Client: Which surface does this binder cover? The target is a GyrI-like domain-containing protein from Bacteroidota, and the binder is a minibinder of 64 residues. These are the two sequences.
Target: MDNFKLDKDIDLCCVKAASFPDGIGEAHKKMNSIFKGDGRRRFGVSYSYDDRILYMAGEEIMKSEKIPPGFERYILREGSYFSFYIQDFPNNISQIEKSFSILTNDPRIDENGCCVECYFPEGAKFENAKDVRCMVRIAD
Starting binder: MSHEEHLEELVERIEERLEKKGGISEERREELIEEFRDQFEAAKGDDMLVAFVAIYFFQMIRRN

Modelled complex:
Amino acid sequence: MDNFKLDKDIDLCCVKAASFPDGIGEAHKKMNSIFKGDGRRRFGVSYSYDDRILYMAGEEIMKSEKIPPGFERYILREGSYFSFYIQDFPNNISQIEKSFSILTNDPRIDENGCCVECYFPEGAKFENAKDVRCMVRIAD
Amino acid sequence: MSHEEHLEELVERIEERLEKKGGISEERREELIEEFRDQFEAAKGDDMLVAFVAIYFFQMIRRN
Repeated sequence: MDNFKLDKDIDLCCVKAASFPDGIGEAHKKMNSIFKGDGRRRFGVSYSYDDRILYMAGEEIMKSEKIPPGFERYILREGSYFSFYIQDFPNNISQIEKSFSILTNDPRIDENGCCVECYFPEGAKFENAKDVRCMVRIAD
Repeated sequence: MSHEEHLEELVERIEERLEKKGGISEERREELIEEFRDQFEAAKGDDMLVAFVAIYFFQMIRRN
């Protein structure tokens, strides 16, 4: 587990999964419909809303860009995150839930903080992602 | 690790979290564990879905 710093807020263009966890794959496929191939970061974000856990597939967007129909803007907050970086996650998938098991149990995290996945390499389509950073924001 | 070993490891972690959290009836705890087992089995063969089933329950317990 390491400290990972986001120096500034990141604007994301997101689509909600129709269900969590079952709808995650389809949400990432929908993100491909706006894929630009210009180096944007790809994210998964899960959070509590109205007594359920929701998931969004998200991709970095410029402040000047409009959100297309069917998508929504989400701001990933700047600050320090506890994180695990998983190399070759397609061959180490169980490390993703192990990471979030540890992160969500640490008393120093933001109790209401989203569970965030950041996929690498930057600018790749989701199906070509090789690494993932699993992270949760540290409490202020 | 086998699917069954993976399931029992995660069940143990979820039970520990539920015990630590408190304020949940034994009936509700058993409901949550059974729901987790059912979703985990339904996800068999899709490793990403299996991981996200676990993540869903870790988050649900944290927030409730």

Consultant: It covers a groove with a helix on one side and strands and loops on the other. The target's helix offers greasy I93, I96 and F100, acidic E97, and polar S101, T104 and N105. Across from it lie F20 and P21 in a loop, I53, Y55, C115 and E117 on strands, and a loop running through I109 and G113. The binder's helix 3 fills most of the groove, with F52, I55 and Y56 facing greasy surface, while R17 on helix 1 hydrogen-bonds along the end of the target's helix. Everything here, structures and binding outcomes alike, is computed from predicted interfaces; none of it has been measured.

Client: The starting design is the first baseline. Take D47I with A51K, both on helix 3. True or false: this variant is predicted to bind the target less tightly than the baseline does.

Consultant: True, and by a large margin in the predictions. Before the change, the binder's D47 packs against the target's I93, and A51 lies against E97. Afterwards the model cannot place the complex with confidence, so there are no new contacts to read. On paper isoleucine suits I93 and lysine suits acidic E97, so simple pairing does not explain the loss. The baseline stays.

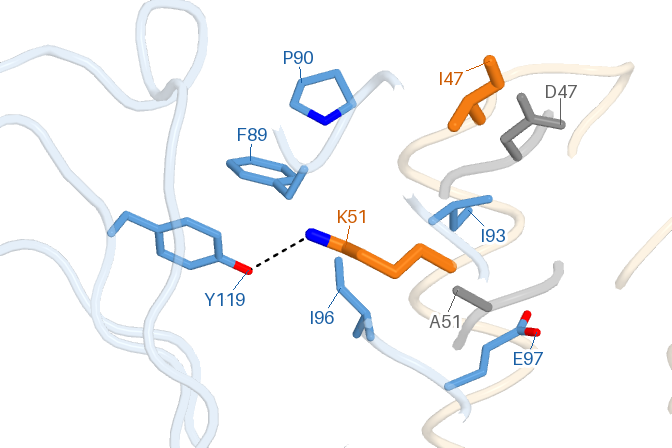
Close-up of D47I and A51K, with the old side chains in gray, the new ones in orange and target residues including I93, I96 and E97 in blue. In every panel, a dashed line is a polar contact in that particular model; the text follows the consensus of the predictions, so the two can differ.

Client: Next, Q39D on helix 2 with M60L on helix 3. Should I expect this pair to leave predicted binding intact, or change it?

Consultant: Change it, for the better, according to the model. Q39 makes only a weak contact with the target's P21, and D39 makes no lasting one. M60 grazes I53, whereas L60 packs against it. A greasy leucine beside a greasy isoleucine is a plausible source of the gain, but the two substitutions are not separated. Both carry forward into the new baseline.

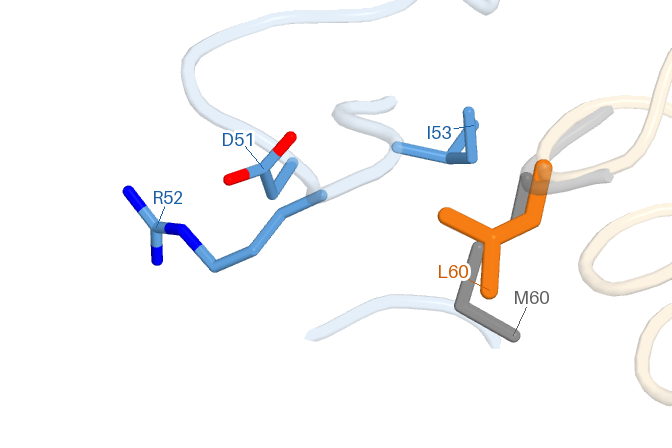
Close-up of M60L, with the target's D51, R52 and I53.

Client: Now three on helix 3: D47E, F57Y and Q59M. Would the set be considered an affinity-maturing change?

Consultant: Yes, it is predicted to mature affinity. E47 keeps the packing on the target's I93, and position 57 has no stable contact before or after. Q59 hydrogen-bonds to S46 and packs on I53 and C115; M59 gives up that bond but packs on S46, Y47, I53 and C115. Methionine's greasy side chain may suit I53 and C115 better, though the credit belongs to the set. All three join the baseline.

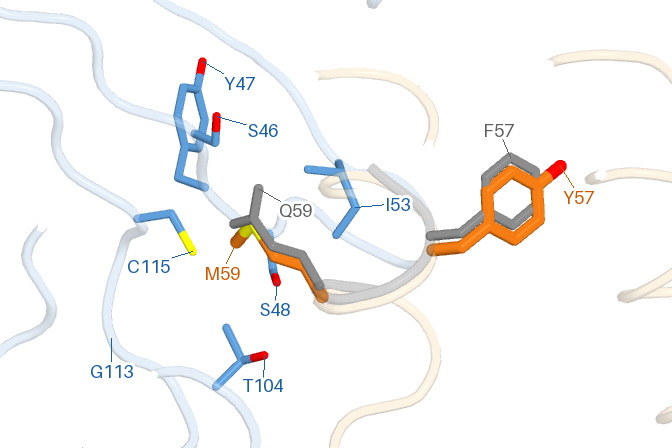
Close-up of Q59M and F57Y, with target residues including S46, Y47, I53 and C115.

Client: Position 47 again, with E47I, plus L60F. Were the binder to carry both, how would it be expected to fare against the baseline?

Consultant: Likely much worse. E47 packs on the target's I93 and L60 lightly touches D51 and I53, but the variant yields no trustworthy pose. Isoleucine at 47 has now appeared in two steps with this result, each time with a different partner. That casts suspicion on it without proving the case, and the contacts offer no reason. The baseline is unchanged.

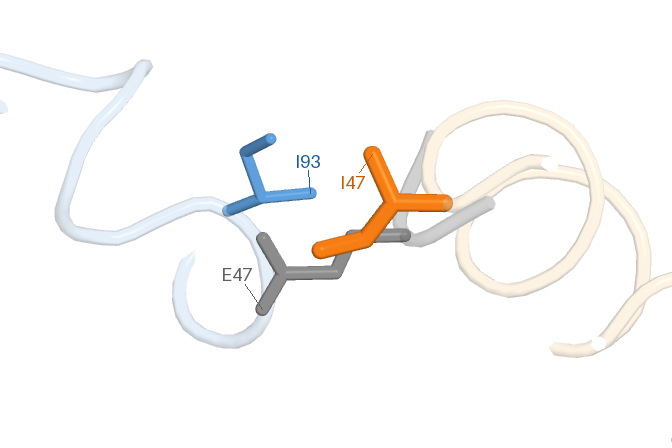
Close-up of E47I, with the variant laid onto the earlier design's pose and the target's I93 shown.

Client: What about E47D, M59Q and L60M together, which restore the starting residues at those positions? Is predicted binding diminished?

Consultant: Yes, diminished. D47 still packs on the target's I93, and M60 packs on I53. Q59 regains its hydrogen bond to S46 but loses contact with Y47. Trading greasy M59 for polar glutamine may be part of the cost, which agrees with the earlier step that brought methionine in. The three remain entangled, and the baseline holds.

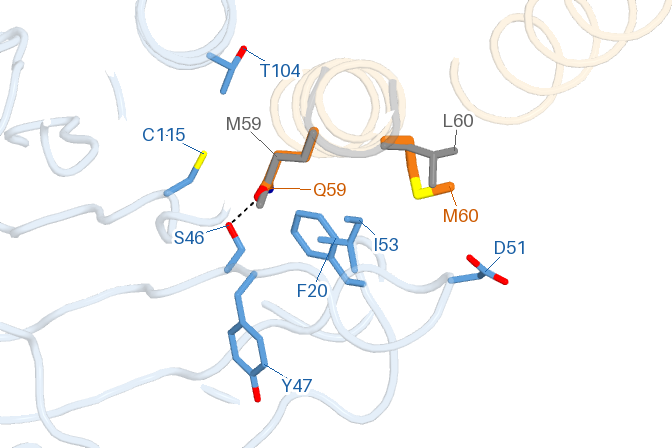
Close-up of M59Q and L60M, with target residues including S46, Y47, I53 and C115.

Client: Consider the two arginines at the groove's polar end: R17N on helix 1 and R62K on helix 3. True or false: the variant is predicted to bind less tightly than the baseline.

Consultant: False; binding is predicted to be roughly equal. R17 hydrogen-bonds to T104 and to the backbone of S101 on the target; N17 keeps only the T104 bond and packs on N105. K62 retains R62's hydrogen bonds to the backbone of E111 and G113. Lysine preserves the positive charge, which may be why the swap is tolerated. With no gain, the baseline stands.

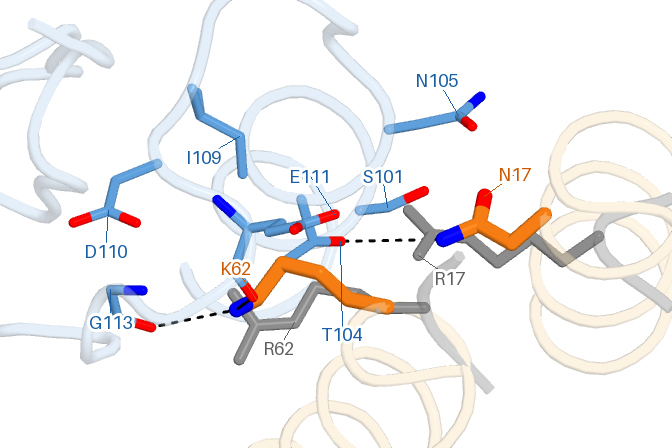
Close-up of R62K and R17N, with target residues including S101, T104, N105, E111 and G113.

Client: Then three on helix 1: E9A, R13Y and R17Q. Should I expect them to leave predicted binding intact, or change it?

Consultant: Leave it about intact. A9 loses a faint contact with the target's K98. Y13 gains a hydrogen bond to the backbone of S101, while Q17 drops R17's bonds and merely brushes N105. The new bond from Y13 may offset some of that loss. Nothing is carried forward.

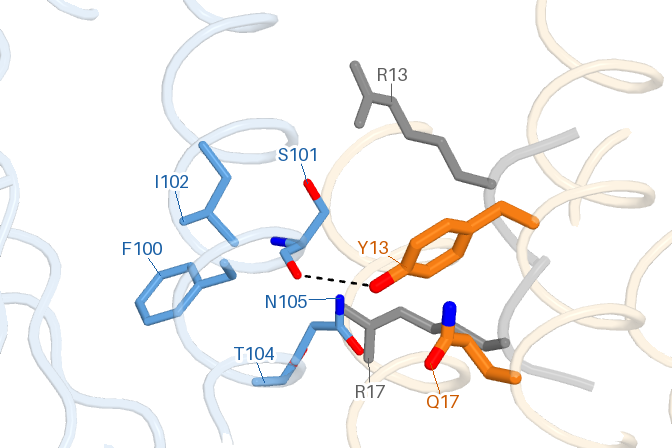
Close-up of R17Q and R13Y, with the target's F100, S101, I102, T104 and N105.

Client: And R17Y with R63H, the latter near the end of helix 3: would this be considered affinity-maturing?

Consultant: No, it is predicted to erode affinity badly. Y17 packs on the target's N105 but loses R17's hydrogen bonds to T104 and the S101 backbone. H63, by contrast, gains packing on S48 and N112. Lost bonds alone are a weak explanation, since R17Q loses them too and holds level. Tyrosine's bulk may be the problem. The baseline remains.

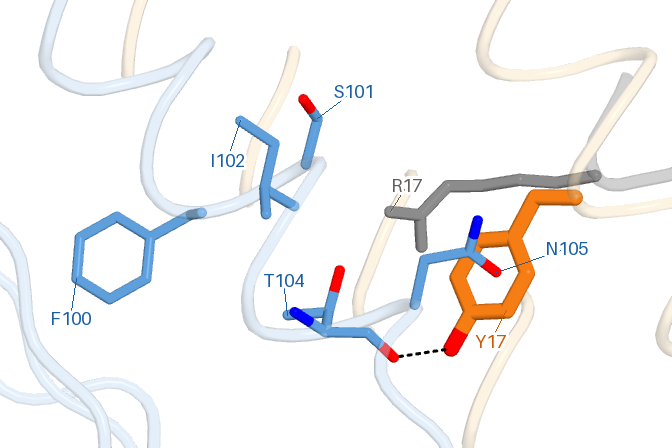
Close-up of R17Y, with the target's F100, S101, I102, T104 and N105.

Client: R63H comes up again, now with F52Y and Y56Q on helix 3. Were the binder to carry these, how would it be expected to fare?

Consultant: Likely on par with the baseline. Y52 keeps F52's packing on F20, I24, Y55 and E117 of the target, and adds a hydrogen bond to E117. Q56 still packs on F20 and I53, and H63 only skims E111. Tyrosine stays aromatic, which may explain why it fits. R63H is tolerated in this company, so R17Y looks the likelier culprit in the previous step. The baseline is kept.

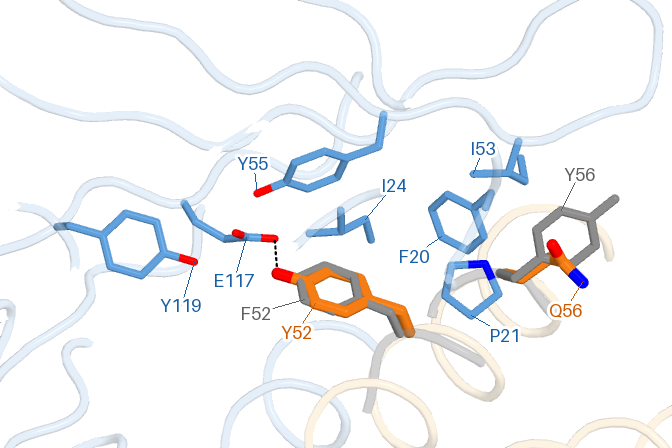
Close-up of F52Y and Y56Q, with target residues including F20, I24, I53, Y55 and E117.

Client: Next, L10K on helix 1 with R62A on helix 3. Is predicted binding to the target diminished?

Consultant: Yes, severely. K10 forms a salt bridge with the target's E97, yet A62 loses R62's hydrogen bonds to the backbone of E111 and G113. The pose also shifts, and H6 loses its own bond to E97. Alanine is short and uncharged, so it cannot replace what arginine does there, and that may outweigh the new salt bridge. Neither substitution is adopted.

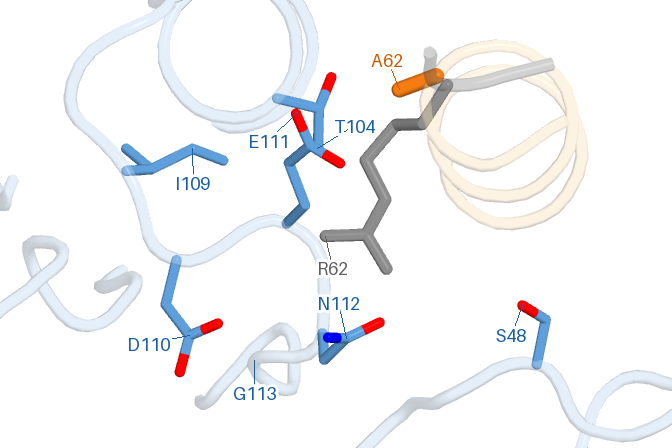
Close-up of R62A, with target residues including T104, I109, E111 and G113.

Client: E47Y with L49M, both on helix 3. True or false: the variant is predicted to bind less tightly than the baseline.

Consultant: True, far less tightly. Y47 still packs on the target's I93, and M49 packs on P21 as L49 does, reaching D22 as well. Elsewhere F52 loses its contact with E117. Local packing looks no poorer, so the contacts do not explain so large a drop. The baseline stays put.

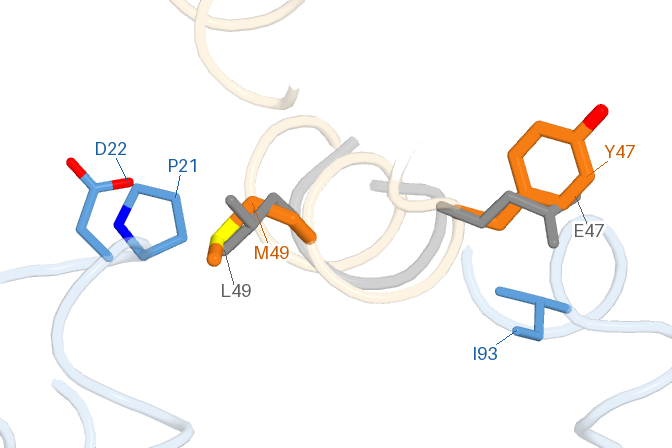
Close-up of L49M and E47Y, with the target's P21, D22 and I93.

Client: Take E9K on helix 1 with L49Y and A51S on helix 3. Should I expect predicted binding to stay intact, or change?

Consultant: Change, for the worse. K9 finds no stable partner. Y49 packs on the target's P21 and D22 and hydrogen-bonds to D22, while S51 bonds to E97 and to the backbone of I93. The interface gains polar contacts and is still predicted to be weaker, which the contacts alone cannot explain. The baseline is retained.

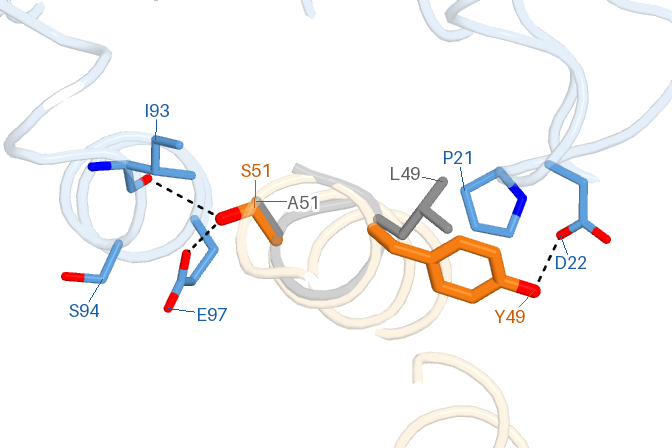
Close-up of A51S and L49Y, with the target's P21, D22, I93, S94 and E97.

Client: F52M and L60A on helix 3: an affinity-maturing change?

Consultant: No, affinity is predicted to fall sharply. M52 still packs on F20, I24 and Y55 of the target but loses E117. A60 touches I53 only lightly. Alanine offers less greasy surface than leucine, which may contribute, but these modest contact changes do not account for the size of the fall. The baseline is unaltered.

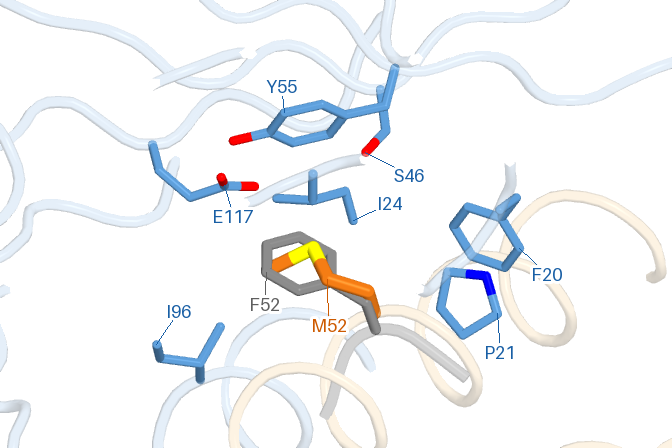
Close-up of F52M, with target residues including F20, I24, Y55 and E117.

Client: Now R13I on helix 1 with A51F on helix 3. How would the binder be expected to fare carrying both?

Consultant: Likely worse than the baseline. I13 loses a slight contact with the target's S101. F51 packs on I93, S94 and E97, more than A51 manages, but M48 lets go of I96 and F52 of Y55. A large ring in place of a methyl group may crowd its neighbours. The baseline persists.

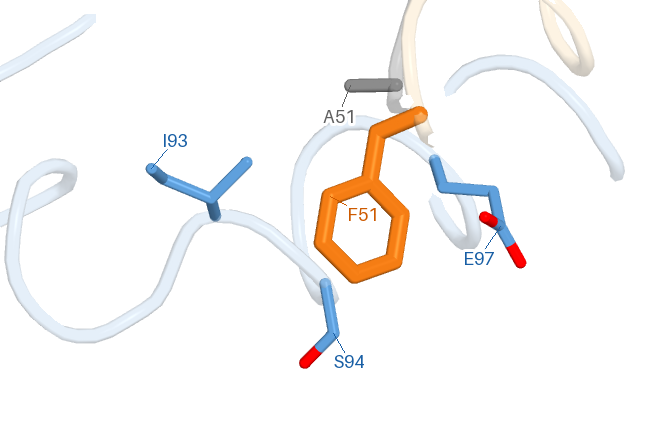
Close-up of A51F, with the target's I93, S94 and E97.

Client: K20R on helix 1, with F58M and R62Q on helix 3. Is predicted binding diminished?

Consultant: Yes, heavily. M58 keeps F58's packing on E97 and S101 of the target. Q62 loses R62's hydrogen bonds to the backbone of E111 and G113; R63 picks up bonds to both, without rescuing the prediction. Losing the positive charge at 62 may matter, in keeping with the tolerated lysine, though F58M could share the blame. The baseline does not move.

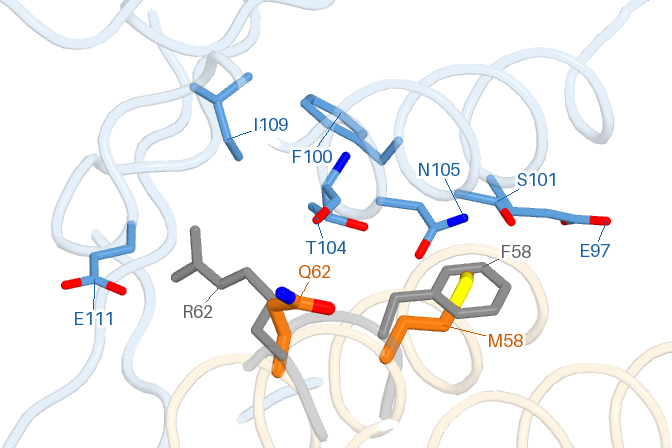
Close-up of R62Q and F58M, with target residues including E97, S101, T104, I109 and E111.

Client: F52L and I55A, both trimming side chains at the middle of helix 3. True or false: predicted to bind less tightly than the baseline.

Consultant: False; it is predicted to bind more tightly. L52 keeps I24, Y55 and E117 on the target but leaves F20. A55 gives up E97, keeps F100 and gains C115. The pose shifts, M48 reaches Y119, and R17 adds a hydrogen bond to S101. Smaller side chains may let the helix settle differently in the groove, though the pair cannot be split. Both enter the new baseline.

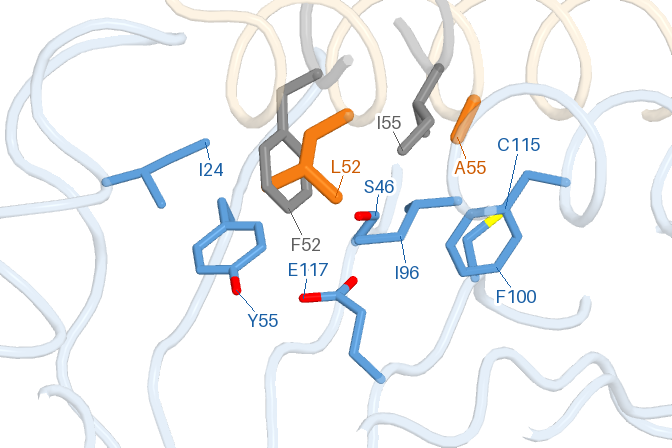
Close-up of F52L and I55A, with target residues including I24, Y55, F100, C115 and E117.

Client: From that baseline, E15R on helix 1 with R62A on helix 3. Should I expect predicted binding to stay intact, or change?

Consultant: Change, for the worse. In the shifted pose, R62 hydrogen-bonds to the backbone of T104 and D106 on the target, packs on I109 and forms a salt bridge with E111. A62 retains only faint contacts. Position 15 has no stable contact either way, so the lost charge and bonds at 62 are the likelier cause. The baseline carries on.

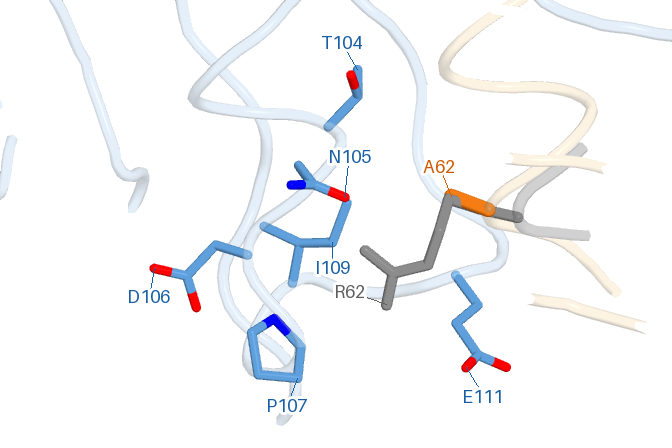
Close-up of R62A, with target residues including T104, D106, I109 and E111.

Client: And A51K with L52E, neighbours on helix 3: affinity-maturing?

Consultant: No, a severe loss of affinity is predicted. A51 packs on the target's I96 and E97, and L52 on I24, Y55 and E117; the variant gives no reliable pose. Glutamate would bring a negative charge to a greasy patch that also holds acidic E117, a likely clash in character. A51K may add to the harm. The baseline is not replaced.

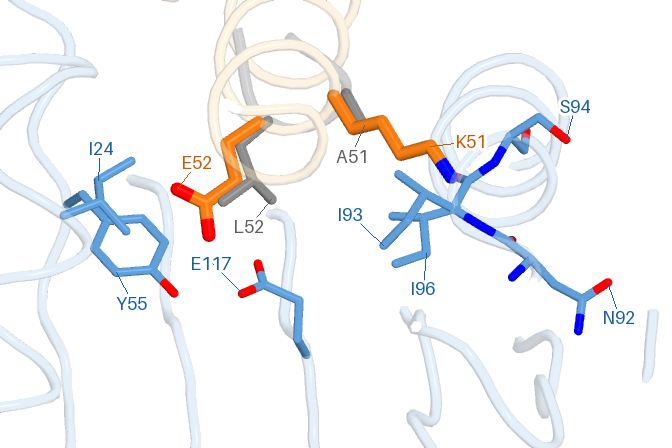
Close-up of L52E and A51K, with the variant laid onto the earlier design's pose and target residues including I24, Y55, I96 and E117.

Client: Which design stands best overall?

Consultant: The one carrying Q39D, D47E, F52L, I55A, F57Y, Q59M and M60L. It is predicted to bind far better than the starting design, with a confidently modelled interface.
Final binder: MSHEEHLEELVERIEERLEKKGGISEERREELIEEFRDDFEAAKGDEMLVALVAAYYFMLIRRN

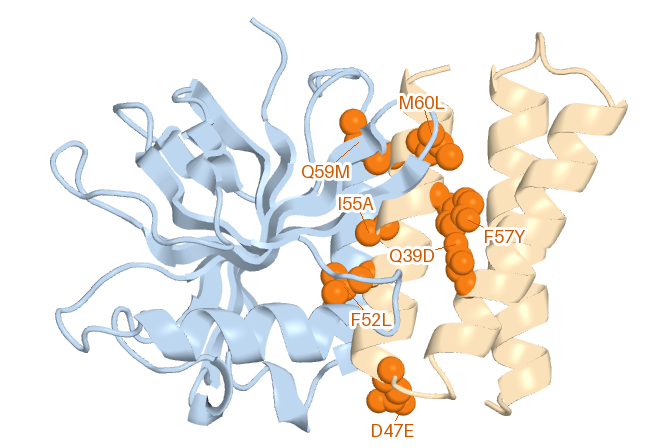
The whole final complex, with the target in pale blue, the binder in pale orange and the side chains that differ from the start as orange spheres.

Client: So what does this target want from a binder?

Consultant: The predictions favor a mostly greasy helix 3 with charged residues at its edges. Position 52 faces I24 and Y55 and wants a greasy or aromatic side chain: leucine appears in the best design and tyrosine holds level, while methionine and glutamate appear only in losing sets. Position 59 favors methionine over glutamine, and 60 favors leucine, though both were always changed in company. At 51, keep alanine; lysine, serine and phenylalanine all come with losses. Leucine at 49 is also the safer choice, even where a replacement seems to add contacts.

Position 62 needs a positive charge to serve the loop around E111. Lysine is tolerated, whereas every set with alanine or glutamine there loses. Position 17 is more forgiving: arginine, asparagine and glutamine come out level, but tyrosine is best avoided. At 47, stay acidic, since isoleucine and tyrosine accompany large losses despite the greasy neighbour I93.

The broader lesson is that extra contacts are not a reliable guide here. Several variants gain packing, hydrogen bonds or a salt bridge and are still predicted to bind worse. Because every step combines substitutions, these preferences are leads to test one at a time.